Researcher: How can a helix grip a surface of mostly nonpolar side chains, mixed with exposed backbone and bordered by charged residues? That is the problem at this site on the DNA primase/nucleoside triphosphatase C-terminal domain-containing protein from Hyphomicrobium.

The target sequence, possibly a single domain, is: MQALRNLQPRANSDDISWRIGIFAIERLRPDPNNWLAPSALWTEYSLWCRKKDVQPLPVANFLQKFDEAATILGVRKLRAGDEVGYARIAFKPTA

The starting minibinder, 70 residues long, is: PSRRAIRRKMRTLRRELAEWRRKLADALARRRRARPGSREYEAIDDEVDYARSEIRWIRLELMFAEHALQ

A model of the two together, with the target as the first chain:
Amino acid sequence: MQALRNLQPRANSDDISWRIGIFAIERLRPDPNNWLAPSALWTEYSLWCRKKDVQPLPVANFLQKFDEAATILGVRKLRAGDEVGYARIAFKPTA
Amino acid sequence: PSRRAIRRKMRTLRRELAEWRRKLADALARRRRARPGSREYEAIDDEVDYARSEIRWIRLELMFAEHALQ
Repeated sequence: MQALRNLQPRANSDDISWRIGIFAIERLRPDPNNWLAPSALWTEYSLWCRKKDVQPLPVANFLQKFDEAATILGVRKLRAGDEVGYARIAFKPTA
Repeated sequence: PSRRAIRRKMRTLRRELAEWRRKLADALARRRRARPGSREYEAIDDEVDYARSEIRWIRLELMFAEHALQ
């Protein structure tokens, strides 16, 4: 599996991809019985960024970059009604 | 986190990885016996896909932990 190399630290725009990989590991987990709306994912990401004293990406840019990480992690996008969201992931419990 | 805590988490992750690899192997064996295109095959294929996802997540966590020990 070579997909993990895309999440390695880099000195350019790939630092953003690395940061999204860290966000995923710190705040998300696989969960076969859950589905996350993009708005919920964005809200958690932006809160996480504020805790890290980092400016979050605009929502569209974040979702584009997250979709790349999601593909690497095997996270599926599924439609629920009129909205496409992220299946089989959940937020980790707040510490 | 301390280096001791990181190593402890890595041991847990390796244990979980071994468990998911066994689950994947079992699911793959069952899929070979199921008729392609059947609902049983599709259900097992979902299990395979999910087990592979768990393995990817654990391997990513291990990669970050190994980096943190550098």

Modeller: All structures and binding outcomes here are computed rather than measured. The binder lays its second helix across the site. Its W57 sits among the target's A24, L28, P30, L73, V75 and I89, while its L60 and F64 cover neighbouring nonpolar surface. Earlier in that helix, Y50 rests on the target's loop prolines P30 and P32. Each round mutates the best binder so far, called the reference, and is judged against it.

Researcher: What does D49Q+R56I do?

Modeller: The pair is predicted to be harmless but brings no gain, so the start remains the reference. Position 49 only grazes the target's R88 with either residue. R56 lies against the target's L73, whereas the shorter isoleucine merely brushes L4, I72 and L73, and the binder's L60 loses its L73 contact. That packing appears dispensable here.

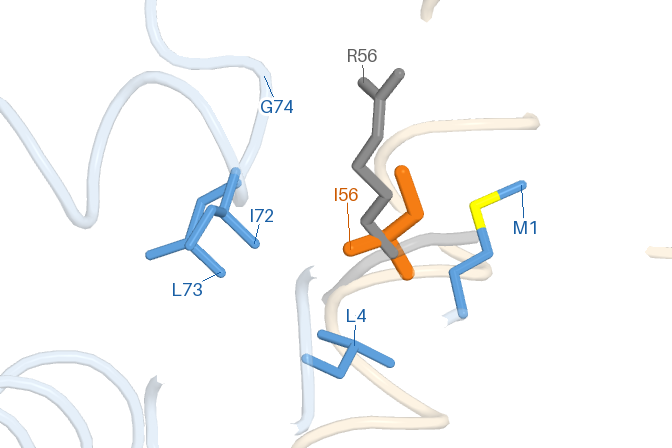
R56I is shown near the target's L4, I72 and L73, with the old side chain gray, the new one orange and target residues blue. Throughout, dashed lines are the polar contacts of just the one model drawn; only those that persist from model to model count as bonds in the text.

Researcher: And Y50W+E54R?

Modeller: This is predicted to be very helpful, and it becomes the reference. W50 keeps tyrosine's contacts with the target's P30 and P32 and adds D31 and R88, while position 54 still touches P30. Salt bridges also appear from the binder's D46 and D49 to the target's R88 and R76, respectively. The larger ring plausibly covers the loop better, though neither mutation can be credited alone.

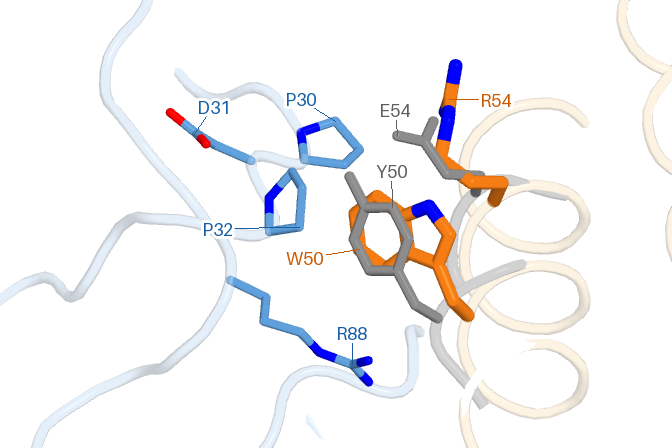
Y50W+E54R is shown beside the target's P30, D31, P32 and R88.

Researcher: What about M63L, farther along the helix?

Modeller: It comes out as harmless in the prediction, with no advantage, and is not kept. M63 has no consistent partner in this reference, while leucine meets the target's Q8. Resting a nonpolar group on that polar loop residue probably adds little.

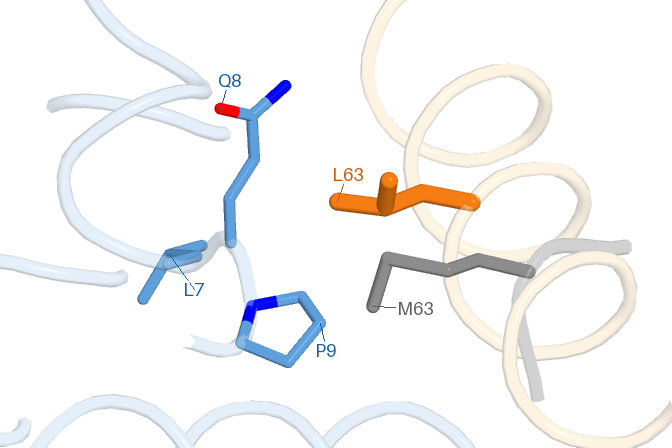
M63L is shown near the target's L7, Q8 and P9.

Researcher: How does W57F fare?

Modeller: It is predicted to be very harmful. In the reference, W57 reaches the target's A24, I25, L28, P30, L73, V75 and I89, spanning helix, strand and loop. With phenylalanine, the binder cannot be placed reliably. The smaller ring presumably leaves this nonpolar pocket underfilled.

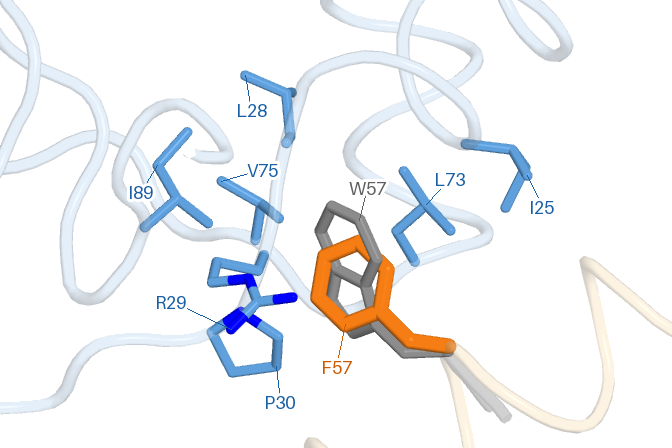
W57F is shown among the target's I25, L28, P30, L73, V75 and I89.

Researcher: What happens with W50V+S53Q?

Modeller: The predicted effect is strongly harmful. Of the target residues under W50, valine retains only P32. Q53 keeps serine's hydrogen bond to the target's L73 backbone, adds one to the R88 backbone, and touches P30 and G74. However, the binder's D46 and D49 salt bridges disappear. Lost loop coverage and charge pairing may outweigh the new contacts.

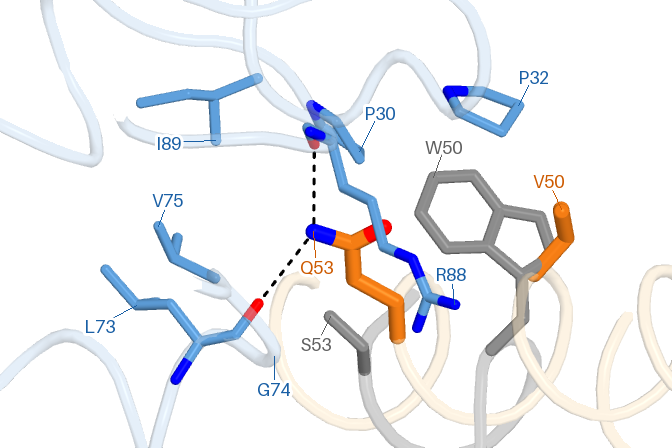
W50V+S53Q is shown with the target's P30, P32, L73, G74 and R88.

Researcher: And W57Y+F64I?

Modeller: Together they are predicted to be very harmful. The reference has W57 in its pocket and F64 against the target's W18, G21, I22 and I25, but the variant has no trustworthy bound arrangement. Given W57F, shrinking the ring at 57 is a likely cause, although this round cannot separate the mutations.

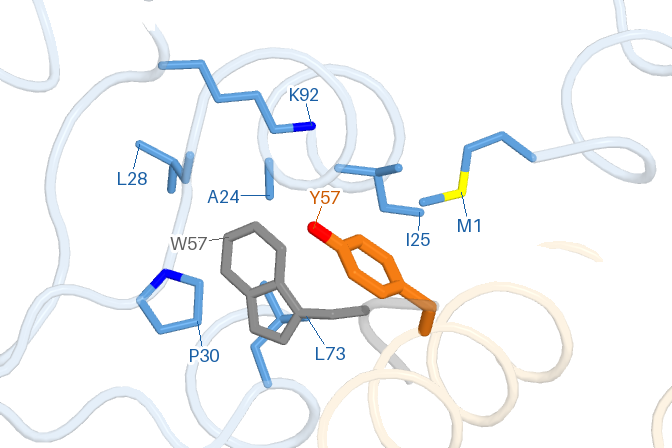
W57Y is shown with the target's A24, I25, L28, P30 and L73.

Researcher: What comes of E61K+H67F?

Modeller: That pair is predicted to be harmful. K61 touches the target's I25 as glutamate does, and F67 adds the target's P9 to histidine's contact with W18. Elsewhere, the binder's R56 gains a hydrogen bond to the target's I72 backbone, but D46 loses its salt bridge and W57 loses the target's I25. The charge reversal may contribute, but it is not isolated.

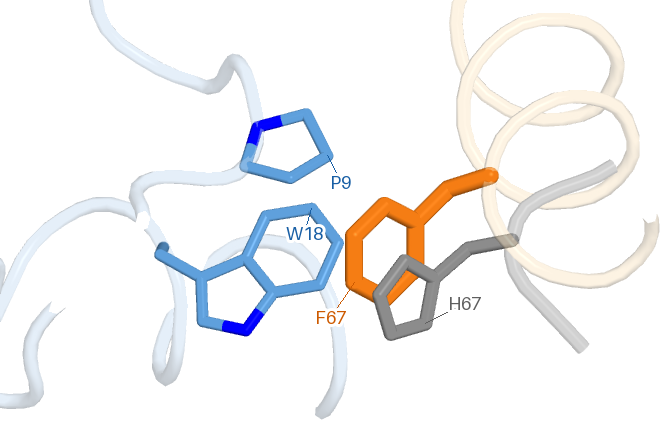
H67F is shown beside the target's P9 and W18.

Researcher: How about W50E+H67W?

Modeller: The prediction is that it is severely harmful. No dependable pose emerges to show whether W67 keeps histidine's contact with the target's W18. Glutamate at 50 would replace a broad ring on the target's prolines with a negative charge near its D31, which seems a poor match.

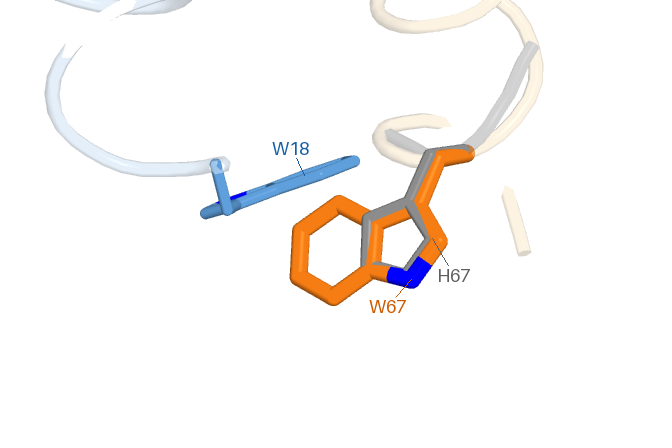
H67W is shown by the target's W18, with the variant laid onto the earlier design's pose.

Researcher: What does E61F do by itself?

Modeller: It is predicted to be very harmful. Because E61 lies against the target's I25, a nonpolar replacement might look attractive, yet the binder's placement becomes uncertain. Either the ring's bulk or the loss of the acid could be responsible.

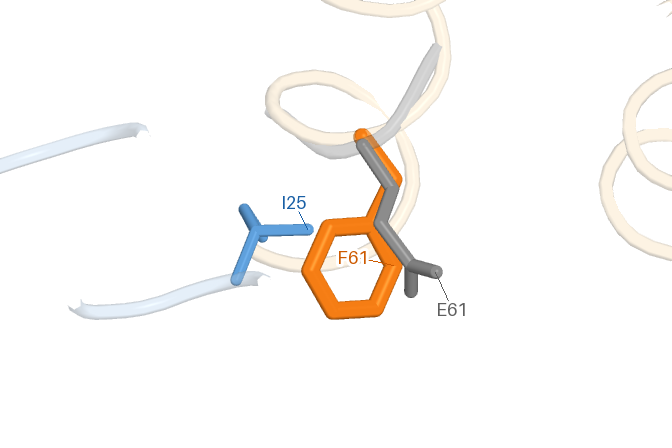
E61F is shown near the target's I25, overlaid on the earlier design's pose.

Researcher: And D49Q+E61M?

Modeller: This too is strongly harmful in the prediction. It removes the charge that pairs D49 with the target's R76 and puts a flexible nonpolar chain where E61 meets the target's I25. With no convincing complex to inspect, the blame cannot be divided.

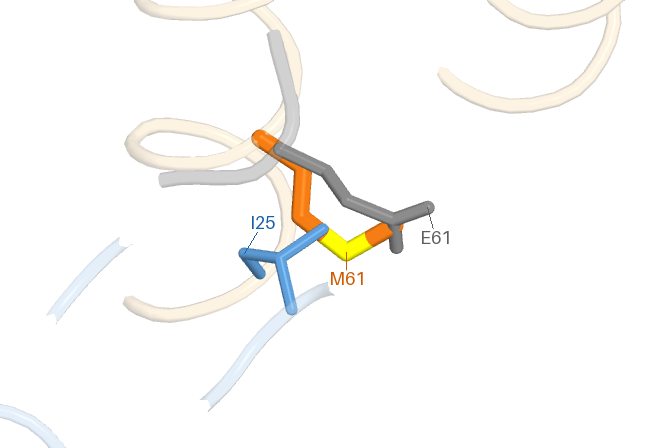
E61M is shown beside the target's I25, using the earlier design's pose.

Researcher: What about D26S+E61Q?

Modeller: Again, the pair is predicted to be very harmful. Position 26, on the binder's first helix, has no lasting target contact before or after, and Q61 still touches the target's I25. The contacts do not explain the drop. Glutamine nearly matches glutamate in shape, so charge may matter, though an indirect effect of D26S remains possible.

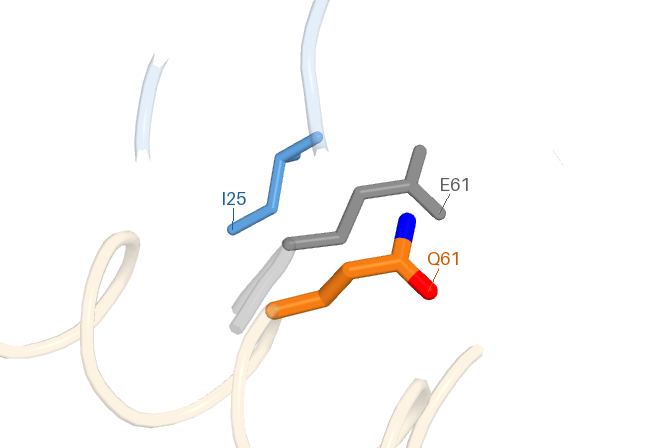
E61Q is shown next to the target's I25.

Researcher: How does E61A turn out?

Modeller: Alanine is predicted to be highly harmful. It removes both the acid and most of the chain that meets the target's I25, and no reliable binding mode remains. Excess bulk therefore seems insufficient to explain the losses at this position.

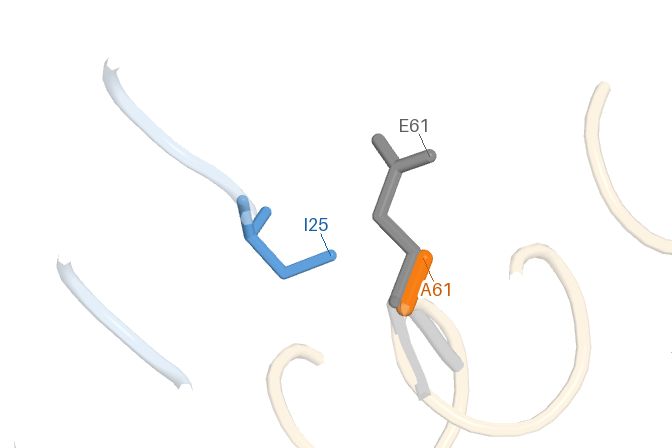
E61A is shown by the target's I25, superimposed on the earlier design's pose.

Researcher: And W57Q?

Modeller: The predicted outcome is very harmful, leaving the Y50W+E54R design as the reference. The variant finds no well-defined position on the target. A small polar amide presumably cannot replace tryptophan's broad surface among the target's L28, L73, V75 and I89.

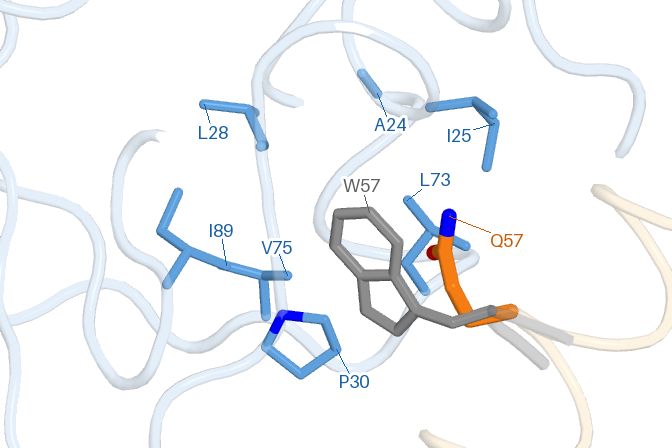
W57Q is shown among the target's L28, P30, L73, V75 and I89, using the earlier design's pose.

Researcher: What does Y41F+E61D give?

Modeller: It is predicted to be helpful, and both mutations enter the reference. Position 41, early in the second helix, makes no persistent target contact with either ring. D61 touches the target's I25 just as E61 does, so the contacts leave the gain unexplained. Aspartate is the only replacement tried that keeps the negative charge, suggesting that an acid suits position 61, but Y41F may contribute to the improvement.

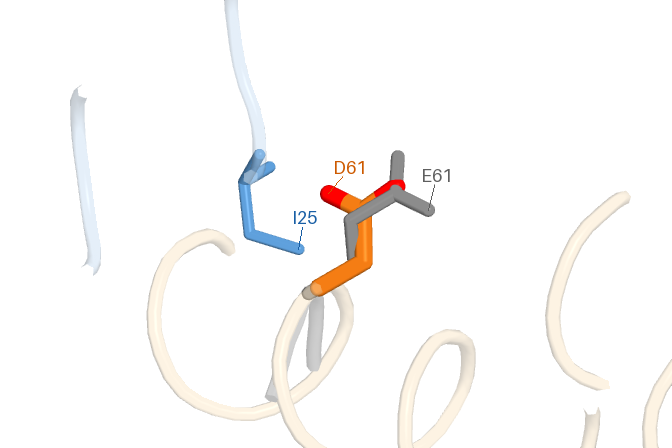
E61D is shown beside the target's I25.

Researcher: What about F64I alone?

Modeller: This mutation is predicted to be helpful and is carried forward. Isoleucine keeps the target's W18, I22 and I25 but gives up G21. The binder's L60 now reaches that glycine, and its R59 and M63 gain the target's L4. A more compact nonpolar side chain may let the helix settle better. The result also points to W57Y as the likely problem in the earlier pair, although the background differs.

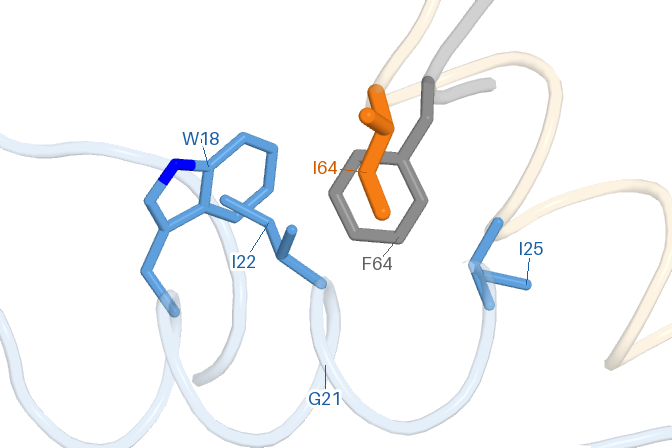
F64I is shown against the target's W18, G21, I22 and I25.

Researcher: And D49W+R59M?

Modeller: These are predicted to be harmless, with no benefit, so the reference stands. D49, which now pairs with the target's R88, trades that salt bridge for tryptophan packing on the target's G74 and R76 and a hydrogen bond to the G74 backbone. M59 keeps the target's L4 and adds M1. The gains and losses may roughly cancel.

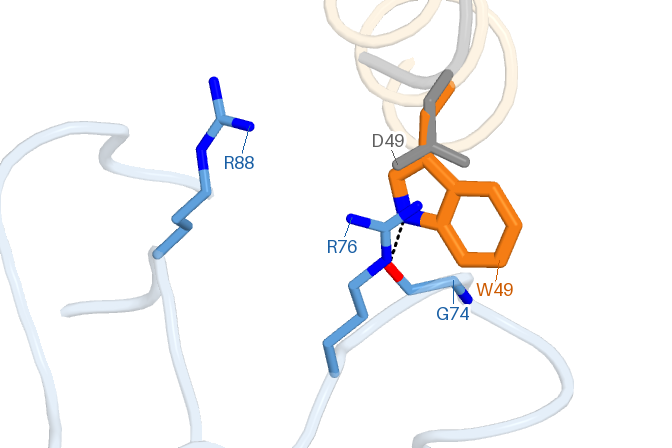
D49W is shown with the target's G74, R76 and R88.

Researcher: How does D49Y+I64F compare?

Modeller: It is predicted to be harmful and is set aside. Y49 swaps the salt bridge for the same contacts that W49 makes. F64 regains the target's G21 as the binder's L60 loses it, and M63 shifts from the target's L4 to L7. Undoing F64I is the likelier cause, given that mutation's effect alone.

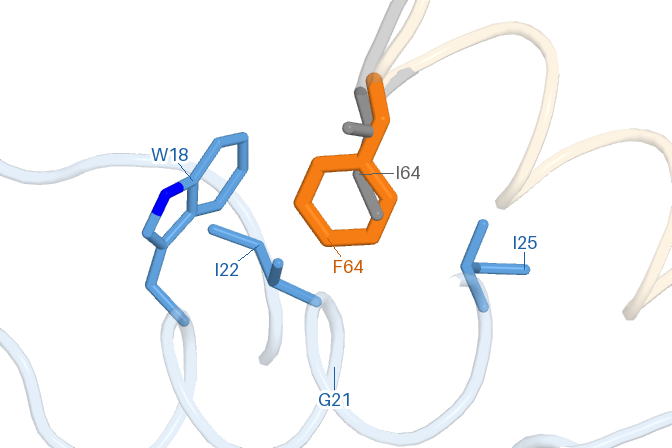
I64F is shown beside the target's W18, G21, I22 and I25.

Researcher: What happens with I64S?

Modeller: Serine is very harmful in the prediction. It only skims the target's W18 and I22 and no longer reaches I25, while the binder's W57 loses the target's V75. This patch seems to need more nonpolar bulk than a small hydroxyl-bearing side chain offers.

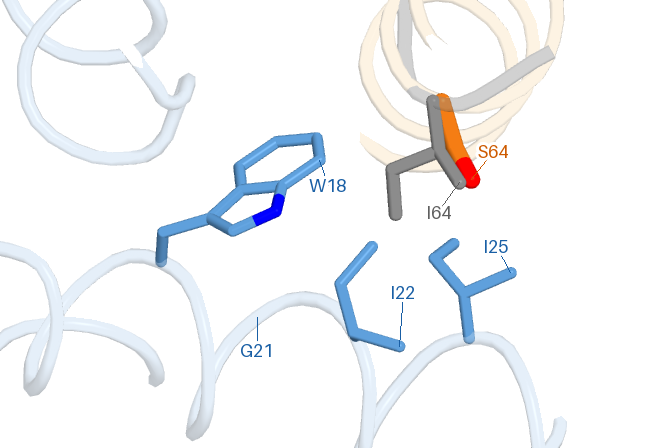
I64S is shown near the target's W18, G21, I22 and I25.

Researcher: And W57F+M63E?

Modeller: The pair is predicted to be severely harmful and is not kept. It shrinks the ring in the pocket and puts a charge where M63 meets the target's L4 and Q8, leaving no credible pose. W57F alone is already very damaging in an earlier reference, so this says little about M63E.

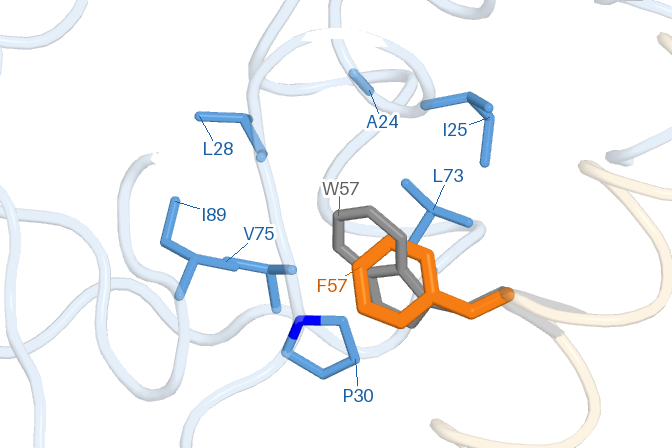
W57F is shown among the target's L28, P30, L73, V75 and I89, overlaid on the earlier design's pose.

Researcher: Which design is best overall?

Modeller: The one carrying Y41F+Y50W+E54R+E61D+F64I. It is predicted to bind far better than the start, and its interface is modelled with confidence.

Its sequence is: PSRRAIRRKMRTLRRELAEWRRKLADALARRRRARPGSREFEAIDDEVDWARSRIRWIRLDLMIAEHALQ

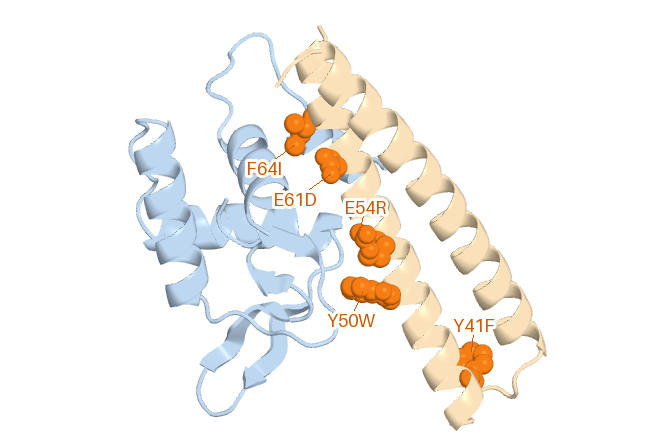
The whole final complex is shown with the target pale blue, the binder pale orange and the side chains that differ from the start as orange spheres.

Researcher: What does this target want from a binder?

Modeller: The predictions favor a helix anchored by tryptophan at 57, in the pocket around the target's L28, L73, V75 and I89. They favor another tryptophan at 50, over the target's P30 and P32, although its benefit is seen only together with R54. At 64, isoleucine suits the target's W18, I22 and I25 better than phenylalanine and far better than serine, with the binder's L60 packing alongside.

Among polar positions, they favor an acid at 61, even though no charged partner is evident. The binder's S53 hydrogen-bonds to the target's L73 backbone, and its D46 and D49 pair with the target's R88. Binder positions 49, 56, 59 and 63 tolerate some substitutions without gain. The changes to avoid, on these predictions, are a smaller residue at 57, a small polar one at 64, loss of the acid at 61 and, on evidence from paired mutations only, a small or acidic residue at 50.